Target, NrdH-redoxin from an Acidimicrobiaceae bacterium: MSDAVHVYWRPGCPFCPILRRGLEKRGIATIEHDIWSDEEAAEVVRSFARGNETVPTVVIGDVGFVNPTAGAIEQYLRDHAPNLFLDT

Starting binder, a nanobody: QVQLVESGGGLVQAGGSLRLSCAASGFTSSITYAGWYRQAPGKEREFVAAIDWDDGDTYYADSVKGRFTISRDNAKNTVYLQMNSLKPEDTAVYYCAVAEGYITGDHGPEEYWGQGTQVTVSS

Structure prediction before any mutation:
């Protein structure tokens, strides 16, 4: 199981600041990837979004979440990886 | 079929108010985000406001902060934009956008757009 929450975003993405703020408020540490400056990050998004570069996209282990809310990510972590809430 | 129906546009004098509505239907999963964009003739489409459908958190373009308020009604799948203190530079076609969220492998297109509603602010 991956031990990190990977957030994929781009400049100008209006939903991306909302998600990042929501994750921060919930105490969820993230590793953030700007898909416009990192082609490998863009490829990751395309692999989960059927070839589209849809952001925000969150990846935890092998699971991709396209356009997730912070609340949905929180619920997933509580159910499957509660250790990722605390930045230990 | 996903459908977005916008309403509430029109002509208003500077300093006035308008309320836009966007009713969404046909989704197979939950809405995750909704937002408003606008486009004036000869300009690129620009972001106006967005809302997290789950917890109601909002994000605004600097040019509209304090004047515009986005909100939603979960029961009606409807997003609103209350526009106050309107200025001539707010004149544009306003587009509703709605996002669906999914976990890998479940869905087609993730983002839907309305046909737009004209807002004209006269000086």
């Amino acid at each position: 199981m991956s031990d990190a929450v990977h957030v994929y975003w781009r400049p100008g993405c209006p939903f991306c600041p909302i998600l990042r703020r929501g994750l921060e408020k919930r105490g969820i540490a993230t590793i953030e990837h700007d898909i416009w400056s990192d082609e490998e990050a863009a490829e990751v998004v395309r692999s989960f979004a059927r070839g589209n570069e849809t952001v925000p996209t969150v990846v935890i282990g092998d699971v991709g979440f396209v356009n997730p809310t912070a609340g949905a990510i929180e619920q997933y972590l509580r159910d499957h990886a509660p250790n990722l809430f605390l930045d230990t | 079929q996903v459908q977005l129906v916008e309403s509430g546009g029109g002509l208003v004098q500077a300093g006035g108010s308008l309320r836009l509505s966007c009713a969404a239907s046909g989704f197979t999963s939950s809405i995750t985000y909704a937002g408003w964009y606008r486009q004036a003739p000869g300009k690129e489409r620009e972001f106006v406001a967005a809302i997290d459908w789950d917890d109601g958190d909002t994000y605004y373009a600097d040019s509209v902060k304090g004047r515009f308020t986005i909100s939603r009604d979960n029961a009606k799948n409807t997003v609103y934009l209350q526009m106050n203190s309107l200025k001539p530079e707010d004149t544009a076609v306003y587009y509703c956008a709605v996002a669906e969220g999914y976990i890998t492998g479940d869905h087609g297109p993730e983002e839907y757009w309305g046909q737009g509603t004209q807002v004209t602010v006269s000086s």

The target site has a hydrophobic patch (Pro14, Phe15, Pro17, Ile18), a basic stretch of helix (Arg21, Lys25, Arg26), and a strand and loop running from Gly64 to Thr69. The binder's CDR1 and CDR2 loops cover the patch, CDR2 also meets the basic residues, and CDR3 lies along the strand. Numbering is sequential along each chain rather than by an antibody scheme.

All structures and binding effects here come from computation, not experiment. Each step makes one or two replacements in the template, the best binder so far.

Problem 1. What happens on changing Thr32 to Met and Tyr33 to Asn, both in CDR1?

Solution. Predicted affinity falls sharply. In the template, both residues hydrogen-bond to the target's backbone, at Asn67 and Pro68 respectively, and the tyrosine ring rests against target Phe15 and Ile18. The variant cannot be placed reliably, so the loss of these anchors is only an inference.

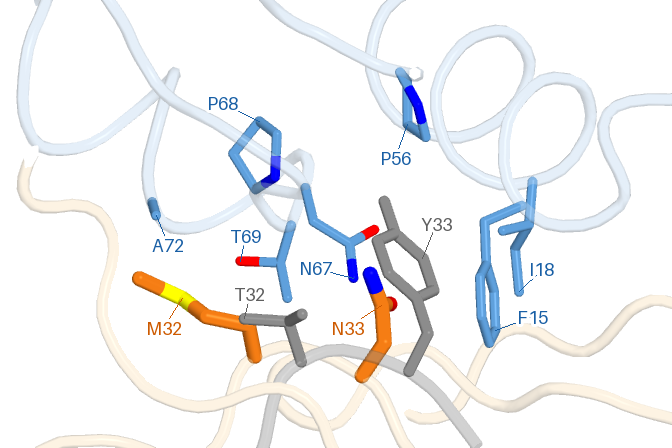
Thr32 to Met and Tyr33 to Asn near target Phe15, Ile18 and Asn67, with old side chains gray, new ones orange and target residues blue. Only one of the repeated predictions is pictured each time, with dashes for its possible hydrogen bonds; the text counts only contacts that most of the models share.

Problem 2. How does the binder fare with Asp52 to Thr and Tyr59 to Pro in CDR2?

Solution. It is far inferior by the score. The aspartate originally touches target Ile18 and Thr69, while the tyrosine covers Pro14, Pro17 and Ile18. Proline may distort the binder's backbone, but no dependable model of the complex emerges to check this.

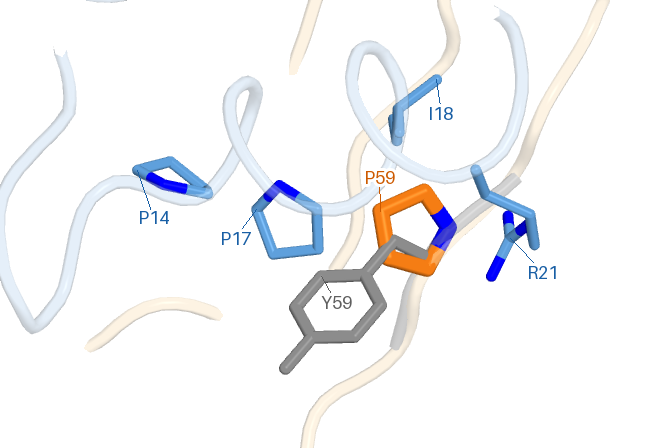
Tyr59 to Pro, overlaid on the template's pose, near target Pro14, Pro17 and Ile18.

Problem 3. What follows from Tyr33 to Ala in CDR1 with Thr104 to Ser in CDR3?

Solution. Predicted affinity falls. Of the tyrosine's target partners, alanine reaches only Phe15. Serine preserves the backbone pairing with target Gly64 but lacks threonine's side-chain hydrogen bond to it. The missing ring seems the likelier cause, though this step does not separate the two.

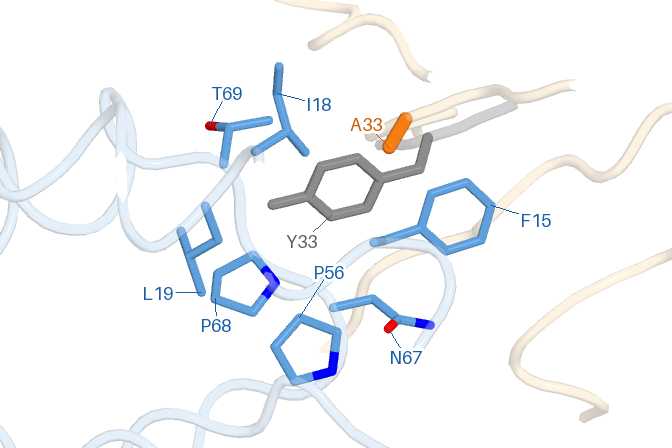
Tyr33 to Ala, facing target Phe15, Ile18 and Pro68.

Problem 4. What is the effect of Thr32 to Ser in CDR1 with Tyr59 to Leu in CDR2?

Solution. Predicted affinity rises, and this variant becomes the template. Serine holds the hydrogen bond to target Asn67 while shedding threonine's packing. Leucine covers target Pro14, Pro17 and Ile18, as tyrosine does. A compact aliphatic group may suit this nonpolar surface, but either replacement could be responsible.

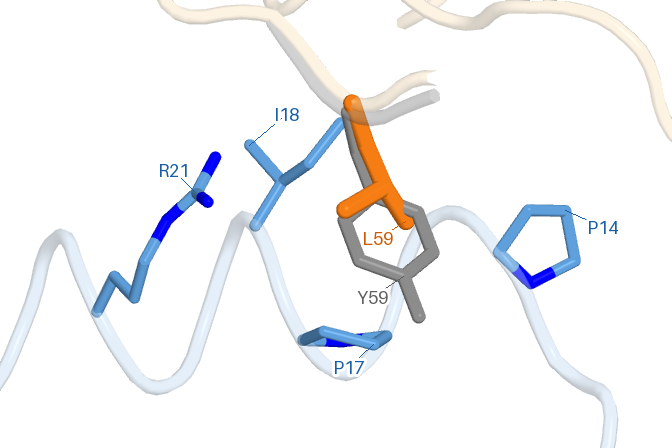
Tyr59 to Leu beside target Pro14, Pro17 and Ile18.

Problem 5. Does Ala50 to Ser, in CDR2, make a difference?

Solution. The variant is inferior by the score. Both side chains touch target Phe15, but binder Phe47 and Leu59 now lose contact with target Pro14. A hydroxyl is probably costly to bury in these hydrophobic surroundings.

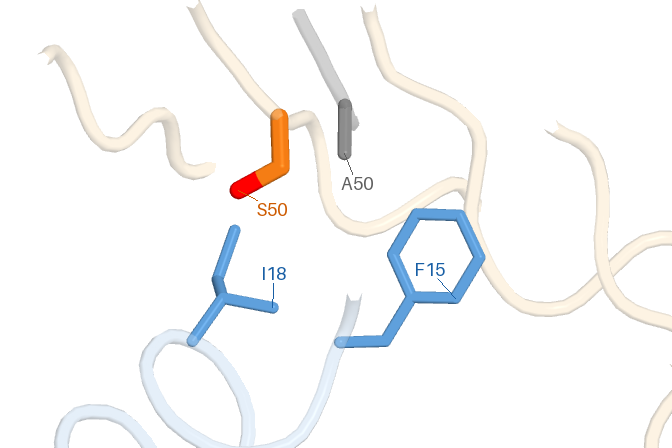
Ala50 to Ser with target Phe15 and Ile18.

Problem 6. What comes of lengthening a CDR2 acid, Asp52 to Glu?

Solution. Predicted affinity is about level, so the template stays. Glutamate retains the charge and the contacts with target Ile18 and Thr69. Packing shifts elsewhere, with no evident net effect.

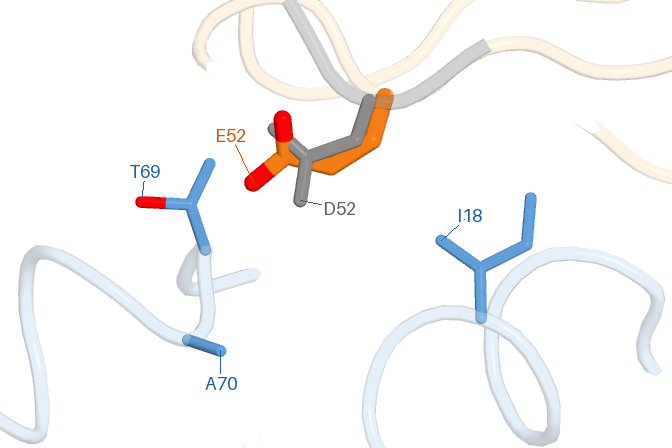
Asp52 to Glu near target Ile18, Thr69 and Ala70.

Problem 7. And what of Asp52 to Tyr?

Solution. Predicted affinity falls steeply. Tyrosine still meets target Ile18 and Thr69 and even adds a hydrogen bond to the Ile18 backbone, while binder Tyr33 loses touch with Thr69. Crowding by the ring, or loss of the negative charge, may outweigh the new bond.

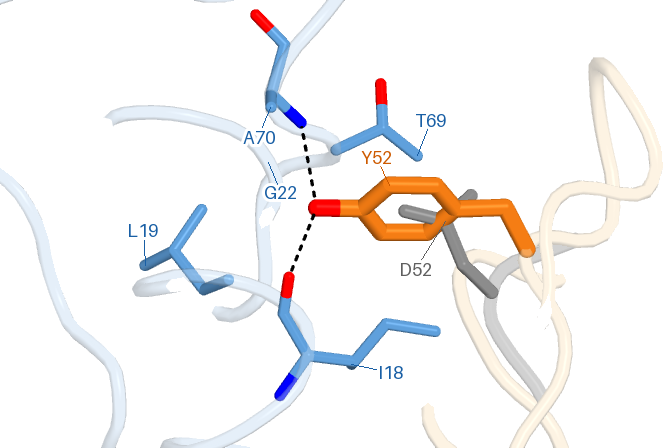
Asp52 to Tyr among target Ile18, Leu19 and Thr69.

Problem 8. How does Tyr33 to Val in CDR1 perform alone?

Solution. It is far inferior by the score. Valine reaches target Phe15 and Ile18 but gives up the loop from Asn67 to Thr69, including the hydrogen bond to Pro68. This suggests that the position needs tyrosine's reach as well as its hydrophobicity.

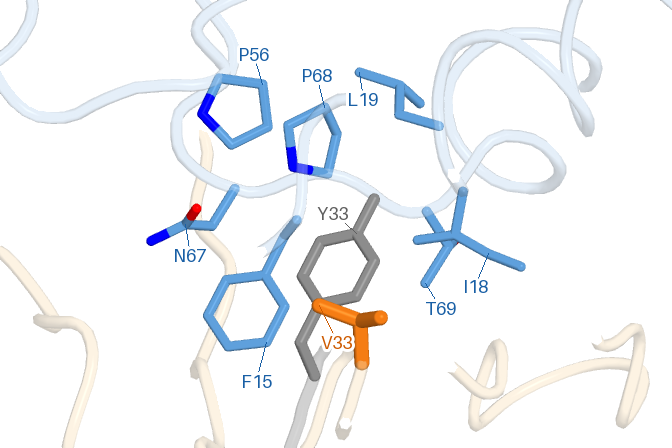
Tyr33 to Val with target Phe15, Ile18, Asn67, Pro68 and Thr69.

Problem 9. What results from Ser32 to Leu in CDR1 plus Ile103 to Met in CDR3?

Solution. There is a large fall in predicted affinity. Leucine leans on target Thr69 but has no hydroxyl to bond with Asn67. Methionine only grazes target Phe65, against which isoleucine sits. Either loss could matter.

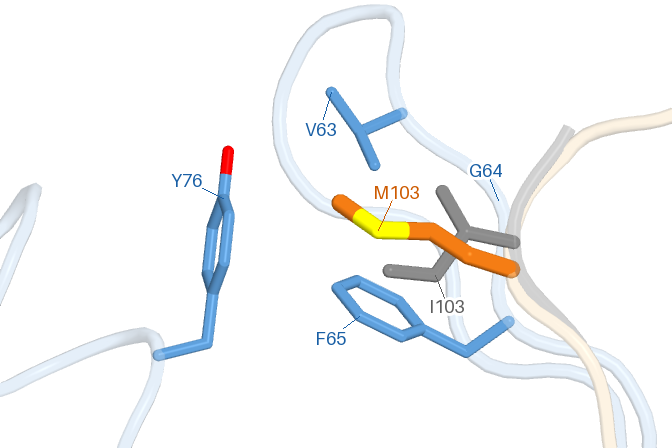
Ile103 to Met near target Val63, Phe65 and Tyr76.

Problem 10. What about Asp57 to Lys in CDR2 with Ile103 to Ala in CDR3?

Solution. By the score, the pair is greatly inferior. The aspartate's salt bridges to target Arg21 and Lys25 vanish, and lysine brings a charge those residues should repel. Alanine still touches target Phe65, though its smaller surface may add to the cost.

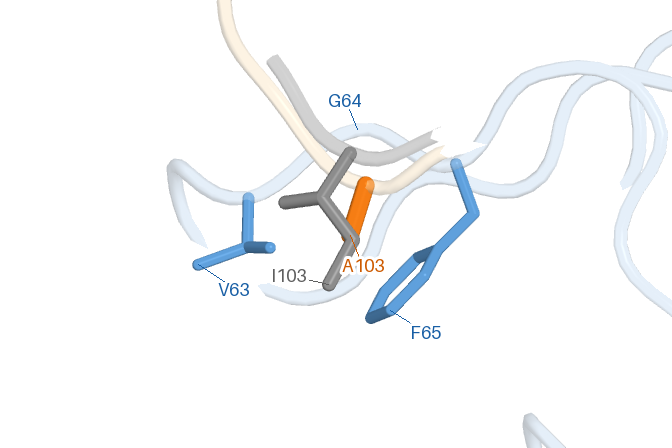
Ile103 to Ala alongside target Val63, Gly64 and Phe65.

Problem 11. Where does Ala99 to Val, in CDR3, lead?

Solution. The variant is superior by the score and is adopted as the template. Valine has alanine's target partners, Phe15 and Asn67, and its extra methyl groups plausibly fill the space more snugly. The gain comes despite losses elsewhere, including a hydrogen bond from the backbone of binder Glu110 to target Asn67.

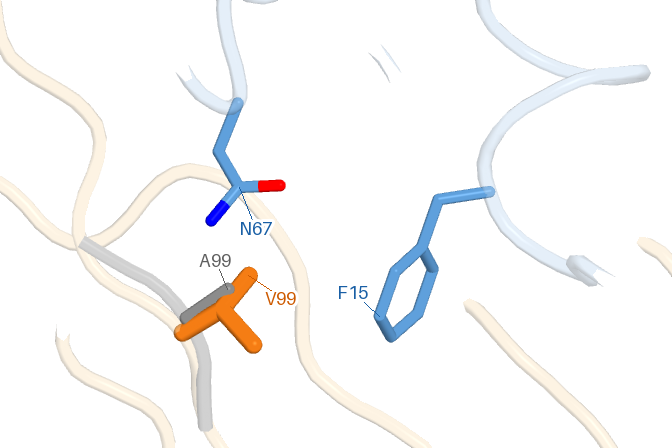
Ala99 to Val beside target Phe15 and Asn67.

Problem 12. How do Tyr33 to Phe in CDR1 and Asp52 to Gln in CDR2 act together?

Solution. Predicted affinity falls. Phenylalanine stays on target Phe15 and Ile18 but cannot hydrogen-bond to Pro68. Glutamine keeps the aspartate's packing and gains a bond to the backbone of target Ala70. The missing hydroxyl, the missing charge or both may explain the decline.

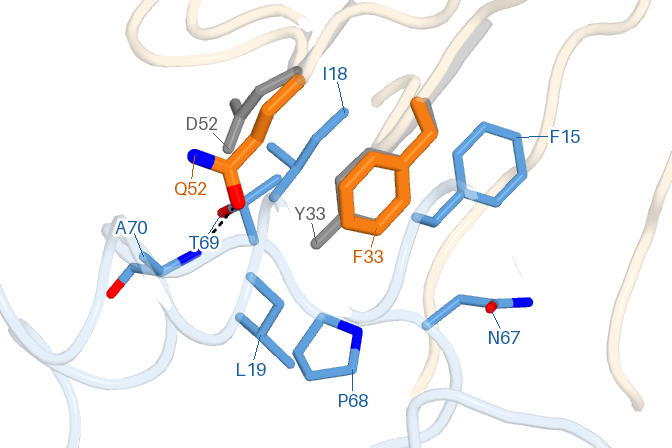
Tyr33 to Phe and Asp52 to Gln near target Phe15, Ile18, Pro68 and Ala70.

Problem 13. What if CDR2 takes Asp52 to His and Asp54 to Tyr?

Solution. The result is far inferior by the score. Both aspartates contact target Thr69 in the template, binder Asp54 with a hydrogen bond. The variant's placement is too uncertain to interpret, although trading small acids for rings recalls step 7.

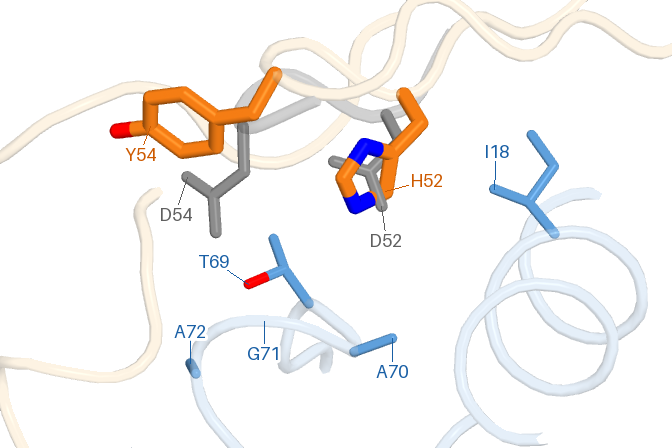
Asp52 to His and Asp54 to Tyr around target Ile18, Thr69 and Ala70.

Problem 14. What is the outcome of Asp57 to Tyr in CDR2 with Gly101 to Asp in CDR3?

Solution. Predicted affinity falls. Tyrosine lies against target Ile18 and Arg21, but the salt bridge to that arginine is gone, as is its hydrogen bond with binder Thr58. Position 101 scarcely meets the target in either form, so the lost polar contacts are the more visible explanation.

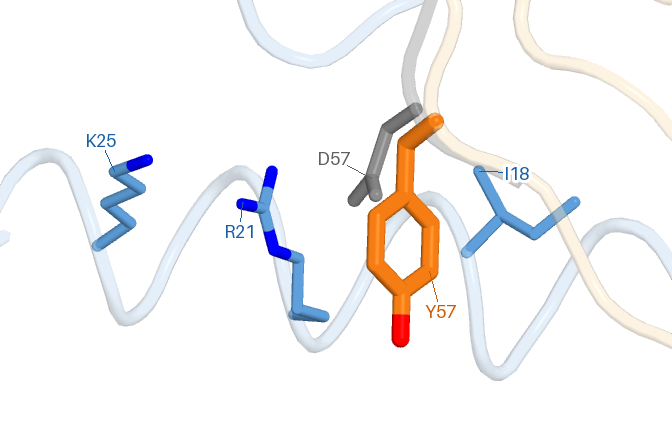
Asp57 to Tyr facing target Ile18, Arg21 and Lys25.

Problem 15. How does the template respond to Ser32 to Thr in CDR1 and Thr104 to Ser in CDR3?

Solution. Predicted affinity rises, and both replacements are carried forward. The restored threonine keeps the hydrogen bond to target Asn67 and adds contact with Thr69. Serine maintains the packing against target Phe48 and the backbone pairing with Gly64. The added contact may help, but neither replacement is tested alone.

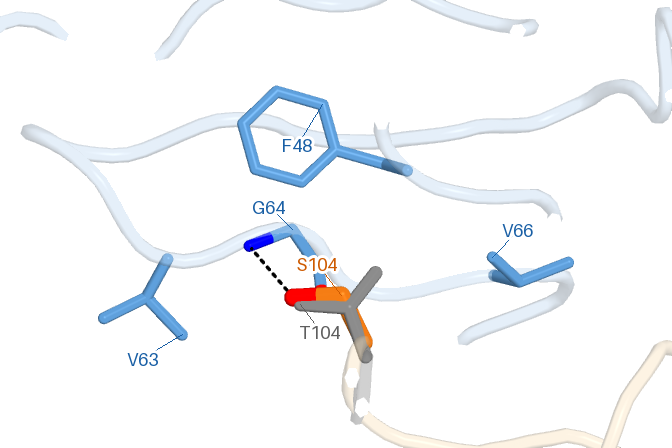
Thr104 to Ser near target Phe48, Gly64 and Val66.

Problem 16. What do Trp53 to Ser in CDR2 and Gly108 to Pro in CDR3 bring?

Solution. The score is essentially unchanged, and neither is kept. The tryptophan has no lasting target contact to lose. Proline settles against target Arg50 and binder Asp54 gains a salt bridge to target Arg26, but lost packing on target Thr69 may offset these additions.

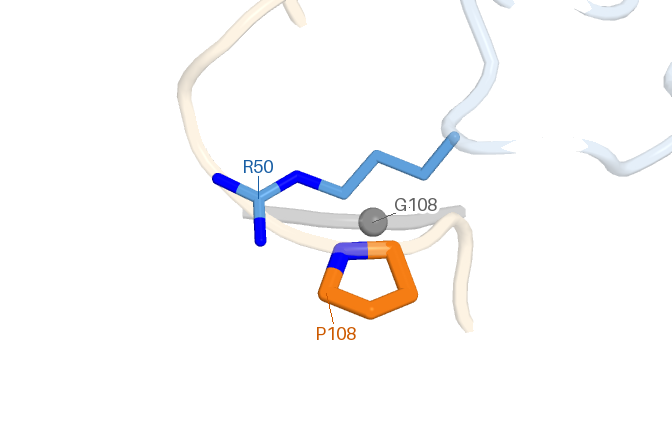
Gly108 to Pro beside target Arg50.

Problem 17. What does Asp57 to Trp in CDR2 do by itself?

Solution. It leaves the design inferior by the score. Tryptophan rests on target Lys25 but forfeits the salt bridges to Arg21 and Lys25. Together with steps 10 and 14, this suggests that negative charge is worth more here than bulk.

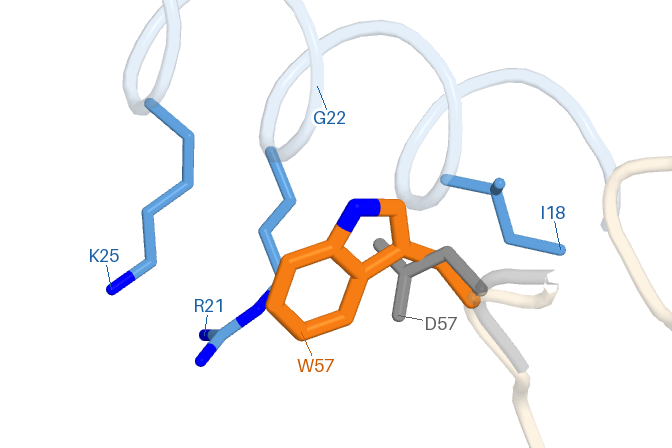
Asp57 to Trp with target Ile18, Arg21 and Lys25.

Problem 18. What follows from Ala34 to Lys in CDR1 and Tyr102 to Lys in CDR3?

Solution. Predicted affinity falls a long way. Binder Lys102 retains the backbone pairing with target Val66 but loses the ring's packing there. Position 34 hardly reaches target Phe15 before or after, so any harm from that lysine may arise within the nanobody's own fold.

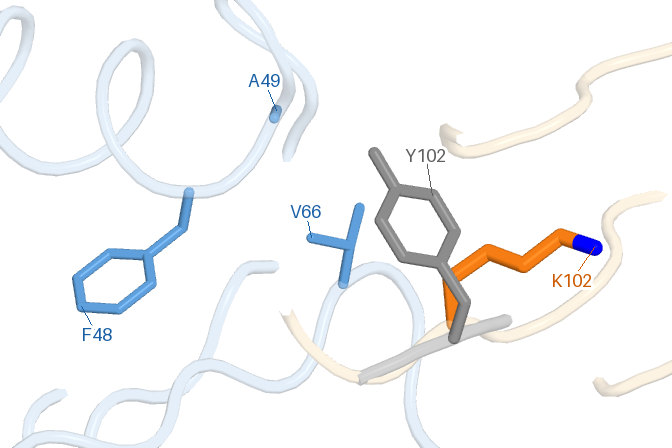
Tyr102 to Lys near target Phe48, Ala49 and Val66.

Problem 19. How does Gly108 to Pro in CDR3 fare on its own?

Solution. Predicted affinity holds about steady, and the template is retained. Both glycine and proline merely brush target Arg50, which suggests a peripheral position.

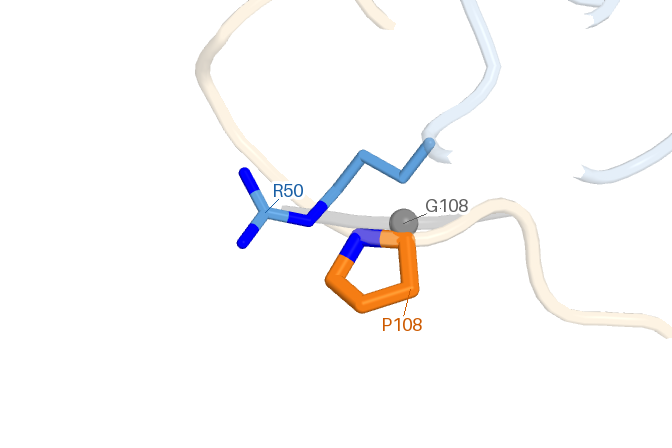
Gly108 to Pro, shown with target Arg50.

The best design overall is the template from step 15: QVQLVESGGGLVQAGGSLRLSCAASGFTSSITYAGWYRQAPGKEREFVAAIDWDDGDTLYADSVKGRFTISRDNAKNTVYLQMNSLKPEDTAVYYCAVVEGYISGDHGPEEYWGQGTQVTVSS

It is far superior to the start by the score, and its interface is modelled with confidence. It carries Tyr59 to Leu, Ala99 to Val and Thr104 to Ser, with position 32 back at threonine.

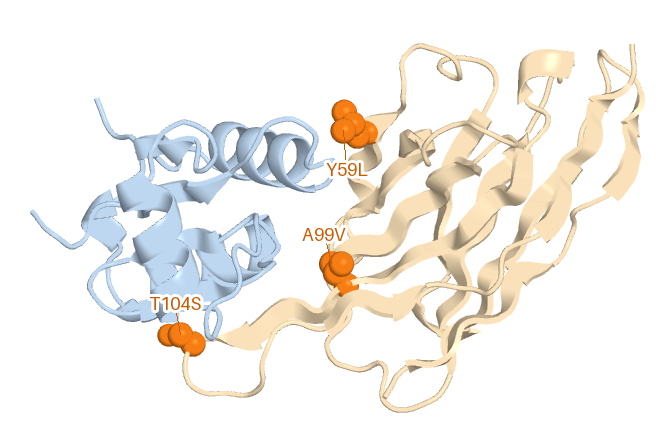
The final complex, with the target pale blue, the binder pale orange and side chains that differ from the start as orange spheres.

Against this target, the predictions favor close nonpolar cover of the hydrophobic patch. On the binder, that means tyrosine at 33, which also hydrogen-bonds to the neighboring target loop, alanine at 50 and valine at 99, with leucine fitting well at 59. They also favor a small hydroxyl side chain at 32, an acid at 52, and aspartate at 57 opposite target Arg21 and Lys25. Along the target strand, binder Tyr102 and Ser104 supply backbone pairing while Ile103 sits against target Phe65, though these positions are only ever changed in pairs of replacements.

The predictions disfavor shrinking binder Tyr33, adding a hydroxyl at 50, putting a ring at 52 and removing the acid at 57. A new hydrogen bond or a larger side chain is no assurance of higher predicted affinity when it costs existing packing or charge pairing.